A nanobody against a bacterial DUF7878 domain-containing protein

The starting design is a nanobody that sits on a mostly helical surface of a bacterial DUF7878 domain-containing protein. None of these binders has been made or assayed, so all structures and outcomes are predictions.

Target sequence: MIKINLKGDFRIKQEDLFDYSLEKLLSIDCWMIIKINDKIFYNDWICPLEFFAQYKKWKEVKGLNLKKSFQYVTTDNSENPILSFFWSPAKKSWCIDSCLKKYIDSSAFSDEDLYCFFKQFENEIETHVI

Starting nanobody, numbered sequentially: EVQLVESGGGLVQPGGSLRLSCAASGYTDSITLMGWYRQAPGKGREFVAAIWSSGRTYYADSVKGRFTISRDNSKNTVYLQMNSLRAEDTAVYYCAALAGGPDGSDYWGQGTQVTVSS

Folding the sequences together gives this model.
Amino acid sequence: MIKINLKGDFRIKQEDLFDYSLEKLLSIDCWMIIKINDKIFYNDWICPLEFFAQYKKWKEVKGLNLKKSFQYVTTDNSENPILSFFWSPAKKSWCIDSCLKKYIDSSAFSDEDLYCFFKQFENEIETHVI
Amino acid sequence: EVQLVESGGGLVQPGGSLRLSCAASGYTDSITLMGWYRQAPGKGREFVAAIWSSGRTYYADSVKGRFTISRDNSKNTVYLQMNSLRAEDTAVYYCAALAGGPDGSDYWGQGTQVTVSS
């Protein structure tokens, strides 16, 4: 089971959810916490608008259905990707990785696991909109 | 796939009212957010109002108190009631929708013209 939370004292303006300018995408920081089976896999900073924009681009190209890798890459960090989900044909499943991971996780994730992860992310975004 | 069709635009005098409609069709059960943006000639697209599937609403400062966004869940239709219209409200108004989940997409309508002129 994979869970995500966004934490910190941050607020997102509704109008900025569809703004792709680099200045806006990098204007807000928050903590992202990802737990896999109650173990912390990721606990570090992200730019939530930048993450959201890259997620929307991946949605637009039907990334989940076509098994295209999701990668969150930021210009505010020398190491990337900050987070990736990639499809393993050998495992017939999704794998997770991060340049800032707390440990190497070898769990196999289904399409439904990724669906639920990104639905949780969308809910976290909504709760921080003003 | 989702299709958005706006209606209700037109010419109105300052101080008048208009009601815009945006009907969504297709796989609409996944829509989590619908809203209105506007674009005046020579200007960038500006946020006007939005409504989330939770019922939460948001407004640009320039329209607060004059415009009201609402949703008819049974028809997947979003309305923008525009009262006390001003010349600066003249624009093409675009409906937008966000379908939730990794299978979803952003959708935009073709726009409807609102002209406020004395």

The binder's CDR2 loop lies against target Q14, L17, E126, V129 and I130. CDR1 and the framework cover target F18, while CDR3 reaches target K56, K59, E122 and a neighbouring hydrophobic patch. Each round makes replacements in the reference, the best binder so far.

Binder W52 hydrogen-bonds to target Q14 and rests against Q14, L17 and E126. What does W52D do? It is predicted to destabilize the complex and is dropped. No reliable pose emerges, probably because aspartate removes a broad ring and puts negative charge near target E126.

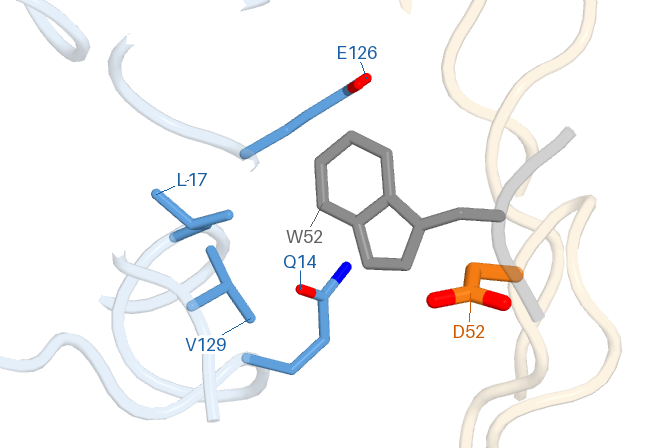
W52D is shown with the old side chain gray, the new one orange, and target Q14, L17, E126 and V129 blue. These views use one predicted model apiece and draw its polar contacts as dashes; the description keeps to bonds found in a majority of the models.

Binder D103 grazes target N65 and Y115, and D106 forms a salt bridge with target K56. How does D103S with D106E fare? The pair is predicted to bind better and becomes the reference. S103 stays peripheral. E106 keeps the bridge, contacts target F18 and hydrogen-bonds to target Y20, while binder W108 also meets F18. Glutamate's extra reach plausibly helps, though neither replacement is isolated.

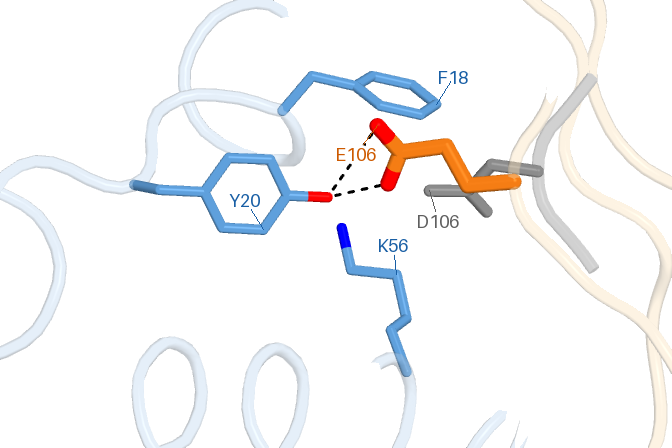
D106E is shown with target F18, Y20 and K56.

Binder G104 brushes target K59. What follows from G104D? The variant is far less likely to bind, by the model, and is discarded. Its placement is uncertain, and the slight original contact does not explain the loss.

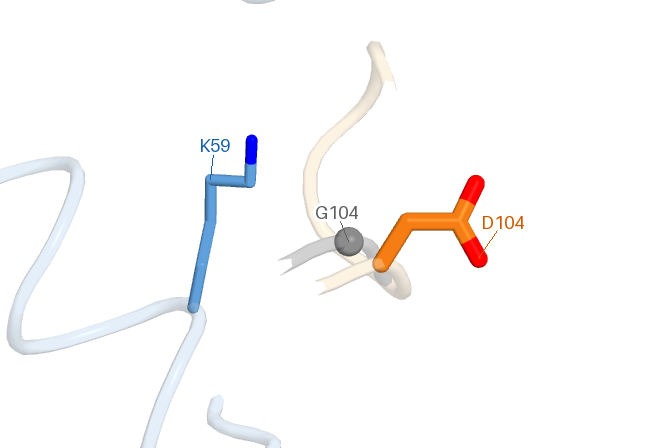
G104D appears beside target K59.

Binder S103 skims target L64 and N65, while E106 engages target F18, Y20 and K56. What about S103G with E106D? Predicted binding is worse, so the reference stands. G103 has no steady contact, D106 retains only the salt bridge, and binder W108 leaves F18. This again suggests that reach matters at 106, although position 103 changes too.

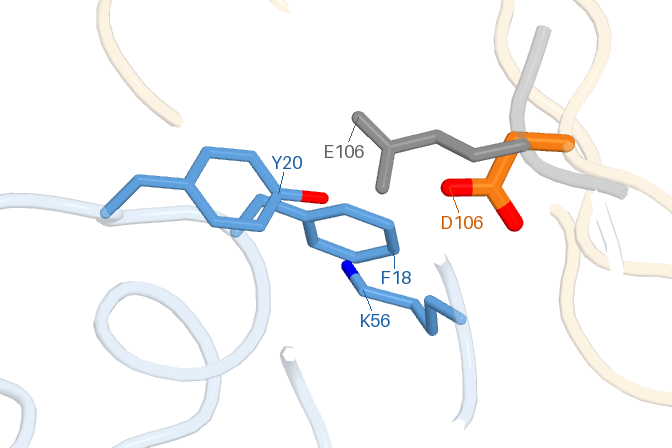
E106D is drawn with target F18, Y20 and K56.

Binder L33 lies against target F18. How does L33R compare? It is predicted to destabilize the complex greatly and is set aside. The model finds no dependable arrangement, perhaps because a long, charged side chain fits poorly at this nonpolar contact.

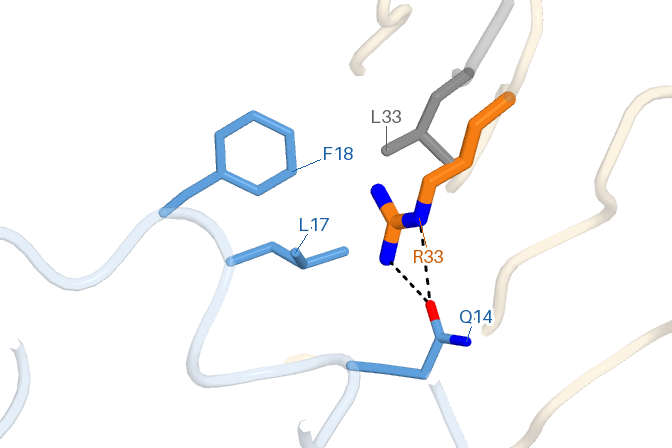
L33R is shown near target Q14, L17 and F18.

What if the same leucine beside target F18 undergoes L33N? This variant is predicted to bind worse, and leucine stays. N33 trades the F18 contact for a hydrogen bond to target Q14, and binder R56 settles against target E126. These gains apparently do not repay the lost hydrophobic packing.

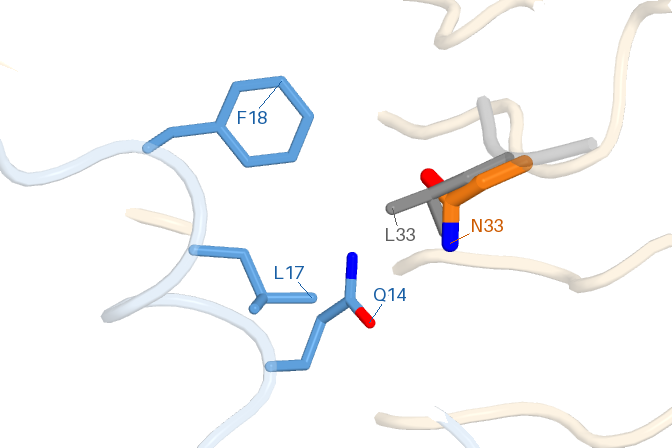
L33N is shown near target Q14, L17 and F18.

Binder Y58 covers target Q14, V129 and I130, while S103 grazes target L64 and N65. What do Y58I and S103Q do together? By the model, they make binding far less likely, and neither is kept. The pose is unresolved. Losing the aromatic face is a plausible cause, but glutamine may contribute.

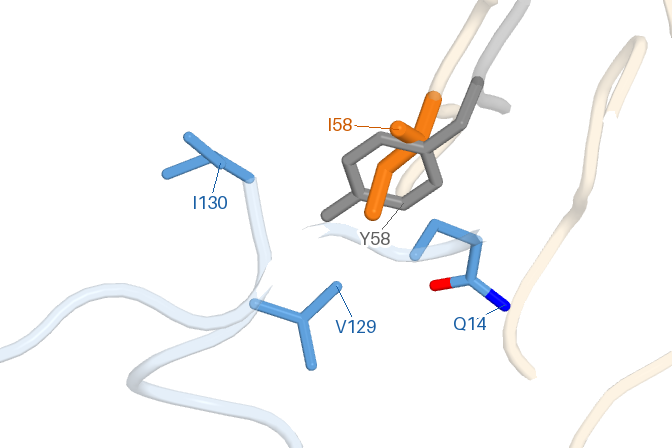
Y58I appears with target Q14, V129 and I130.

With Y58 on that same patch and binder S105 lightly touching target K59, E60 and K62, how does Y58L with S105P fare? The pair is predicted to bind far worse and is dropped. No trustworthy pose results. Leucine may not substitute for the ring, or proline may distort CDR3.

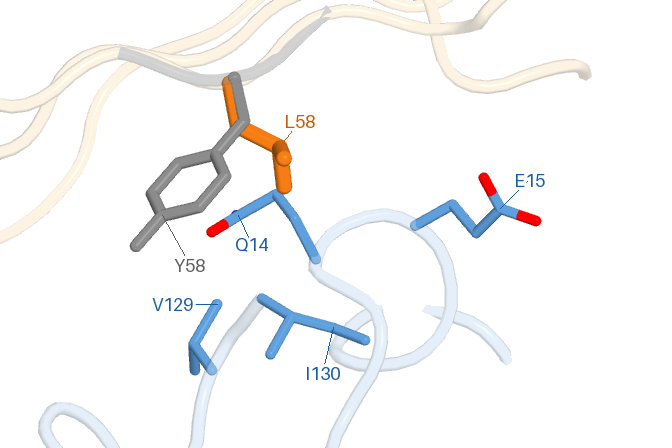
Y58L is overlaid on the reference pose beside target Q14, E15, V129 and I130.

Binder S103 sits at the edge of target L64 and N65, and G104 at the edge of target K59. What comes of S103N with G104N? This round is predicted to destabilize the complex, leaving the reference unchanged. N103 also brushes target Y115, and the N104 backbone hydrogen-bonds to K59, so the contacts do not explain the decline.

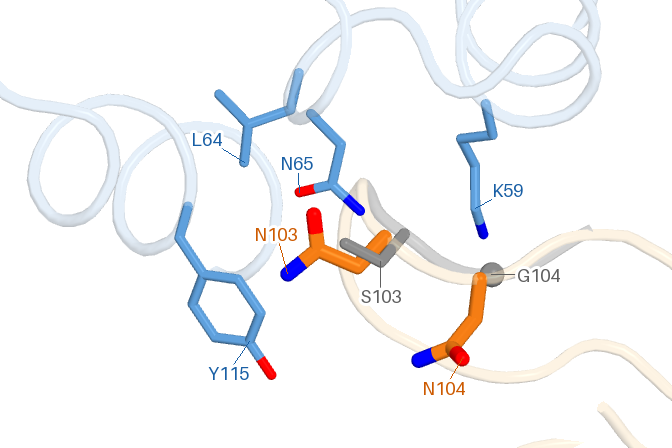
S103N and G104N are drawn with target K59, L64, N65 and Y115.

Binder G100 skims target K59 and E122, while P102 nestles among target W58, L64, Y115 and F118. What happens with G100Y and P102L? Modelled binding is far worse, and both are discarded. The binder cannot be placed reliably. Added bulk or the loss of proline's rigidity could disrupt this turn.

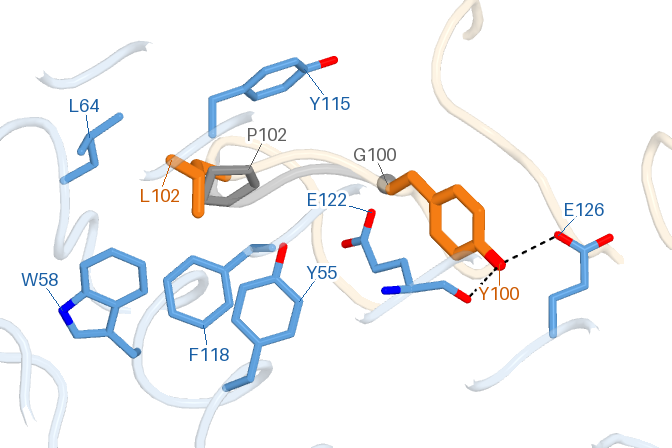
G100Y and P102L appear among target Y55, W58, L64, Y115, F118, E122 and E126.

In the reference, binder R56 only grazes target E126 and V129. What does the charge reversal R56E do? The variant is about as likely to bind, by the model, and arginine is retained. E56 makes no lasting contact, suggesting that this position contributes little.

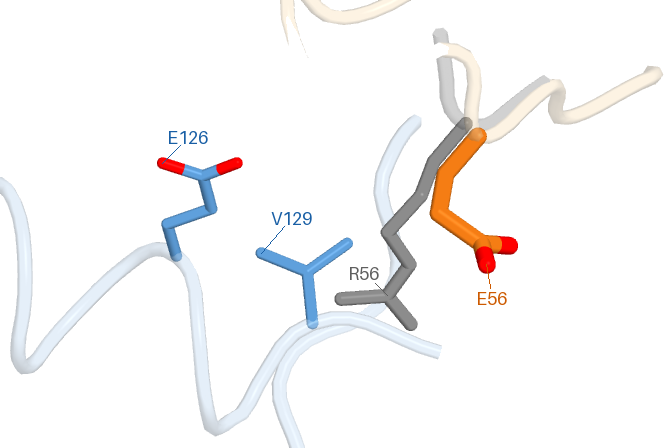
R56E is shown with target E126 and V129.

How does G104A affect the binder glycine that brushes target K59? It is predicted to destabilize the complex severely and is not kept. No convincing pose is found. The loop may need a backbone shape that glycine adopts easily. Size alone seems insufficient, since the variant with the larger asparagine holds a pose.

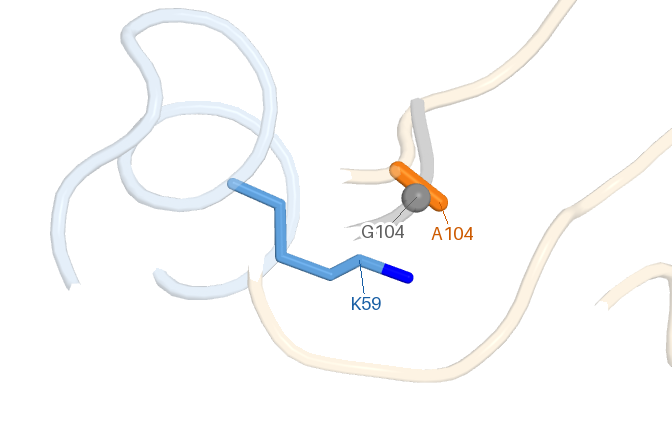
G104A appears beside target K59.

The backbone of binder G101 hydrogen-bonds to target Y55, K59 and E122, while S105 skims target K59, E60 and K62. What about G101L with S105R? The pair is predicted to bind far worse and is set aside. Its pose is uncertain. Leucine might displace those backbone bonds, or arginine might be repelled by the lysines.

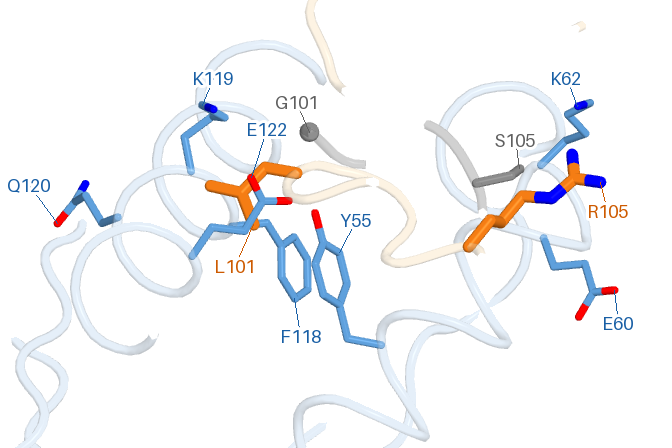
G101L and S105R are overlaid on the reference pose near target Y55, E60, K62, F118, K119, Q120 and E122.

Binder P102 occupies the target's hydrophobic patch, and G104 borders target K59. How do P102T and G104S fare? Binding becomes far less likely, by the model, so the reference stays. There is no reliable pose to inspect. Lost proline packing could matter, but earlier rounds suggest that replacing G104 might suffice.

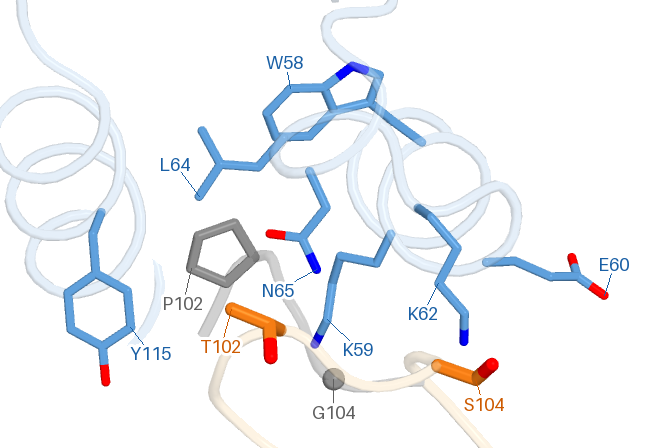
P102T and G104S are overlaid on the reference pose near target W58, K59, E60, K62, L64, N65 and Y115.

Binder L98 rests against target F52 and K56. What does L98Y do? It is predicted to stabilize the complex and joins the reference. Y98 keeps those contacts, adds packing with target F18 and E122, and hydrogen-bonds to target K59 and E122, although binder P102 loses touch with target W58. A ring tipped with a hydroxyl seems to suit this mixed aromatic and charged site.

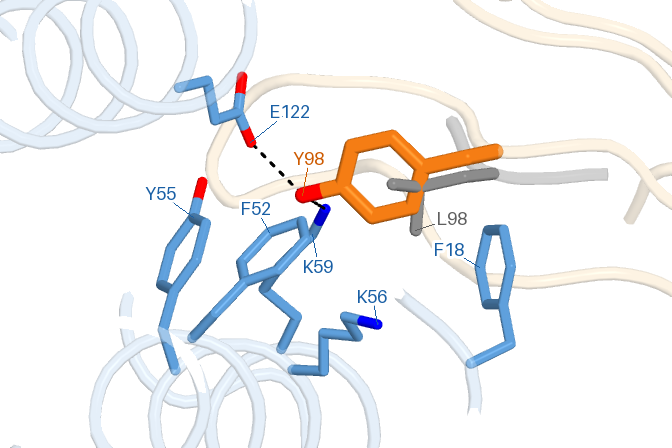
L98Y is drawn among target F18, F52, Y55, K56, K59 and E122.

Binder S105 now grazes only target K59, while E106 engages target F18, Y20 and K56. What follows from S105P with E106S? Predicted binding is far worse, and both are dropped. The model settles on no clear pose. Serine lacks glutamate's reach and charge, but proline may also be responsible.

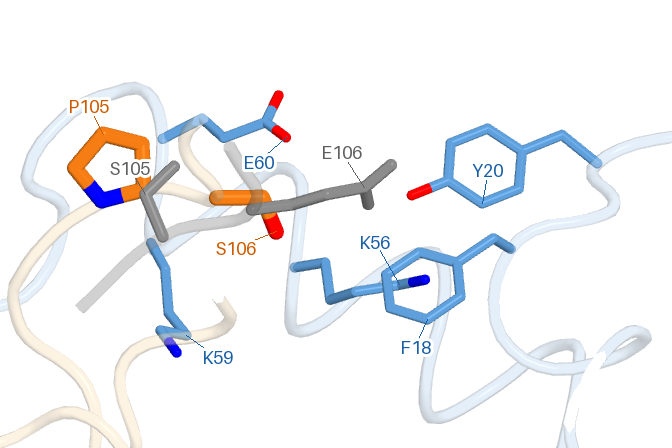
S105P and E106S appear with target F18, Y20, K56, K59 and E60.

Binder G101 bonds through its backbone to target Y55, K59 and E122. How does G101E compare? It is less likely to bind, by the model, so glycine remains. E101 keeps only the K59 bond. New hydrogen bonds from binder R56 to the target E126 backbone, and from the binder G104 backbone to K59, apparently fail to compensate. A side chain here probably shifts the turn.

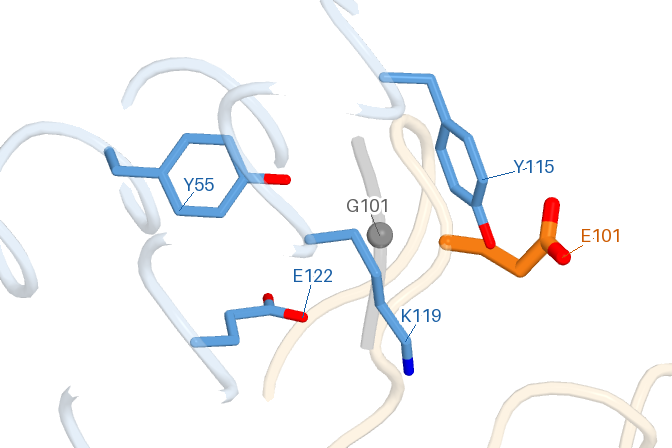
G101E is shown with target Y55, Y115, K119 and E122.

Binder S105 lightly touches target K59. What does S105G do? It is predicted to bind better and becomes the reference. G105 still only brushes K59, and binder L33 loses its packing against target F18. Contacts do not explain the gain, though glycine may let the loop relax.

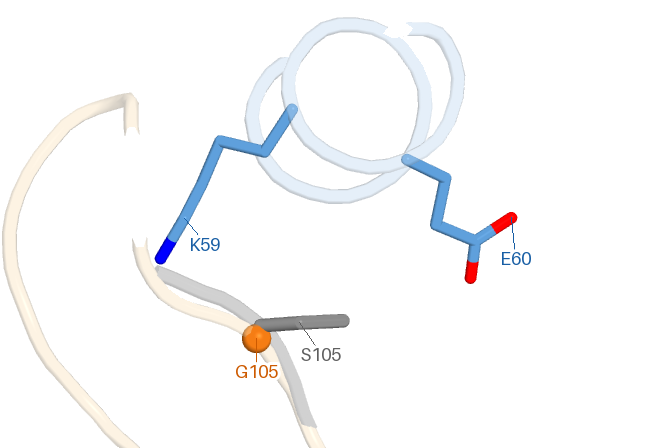
S105G appears beside target K59 and E60.

The best design carries L98Y, D103S, S105G and D106E and is predicted to bind far better than the start. Its interface is modelled with confidence, with binder P102 again touching target W58.

Final sequence: EVQLVESGGGLVQPGGSLRLSCAASGYTDSITLMGWYRQAPGKGREFVAAIWSSGRTYYADSVKGRFTISRDNSKNTVYLQMNSLRAEDTAVYYCAAYAGGPSGGEYWGQGTQVTVSS

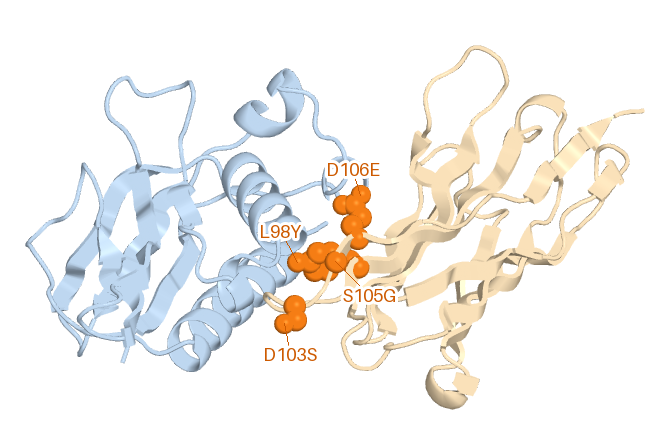
The final complex shows the target in pale blue and the binder in pale orange, with side chains that differ from the start as orange spheres.

Against this target, the predictions favor aromatic binder residues: W52 and Y58 around target Q14, F47 against target Q14 and E15, and Y37 and W108 on target F18. Tyrosine at binder position 98 combines packing with hydrogen bonds, and glutamate at 106 appears to supply the length and charge to reach both target Y20 and K56.

In CDR3, they favor glycine at 101, 104 and 105, backbone bonds from A99 and G101 to target K59, and P102 on the hydrophobic patch. The evidence for Y58, P102 and E106 rests on contacts and paired replacements, while binder position 56 tolerates charge reversal. The predictions argue against aspartate at 52, arginine or asparagine at 33, and added side chains at 101 or 104.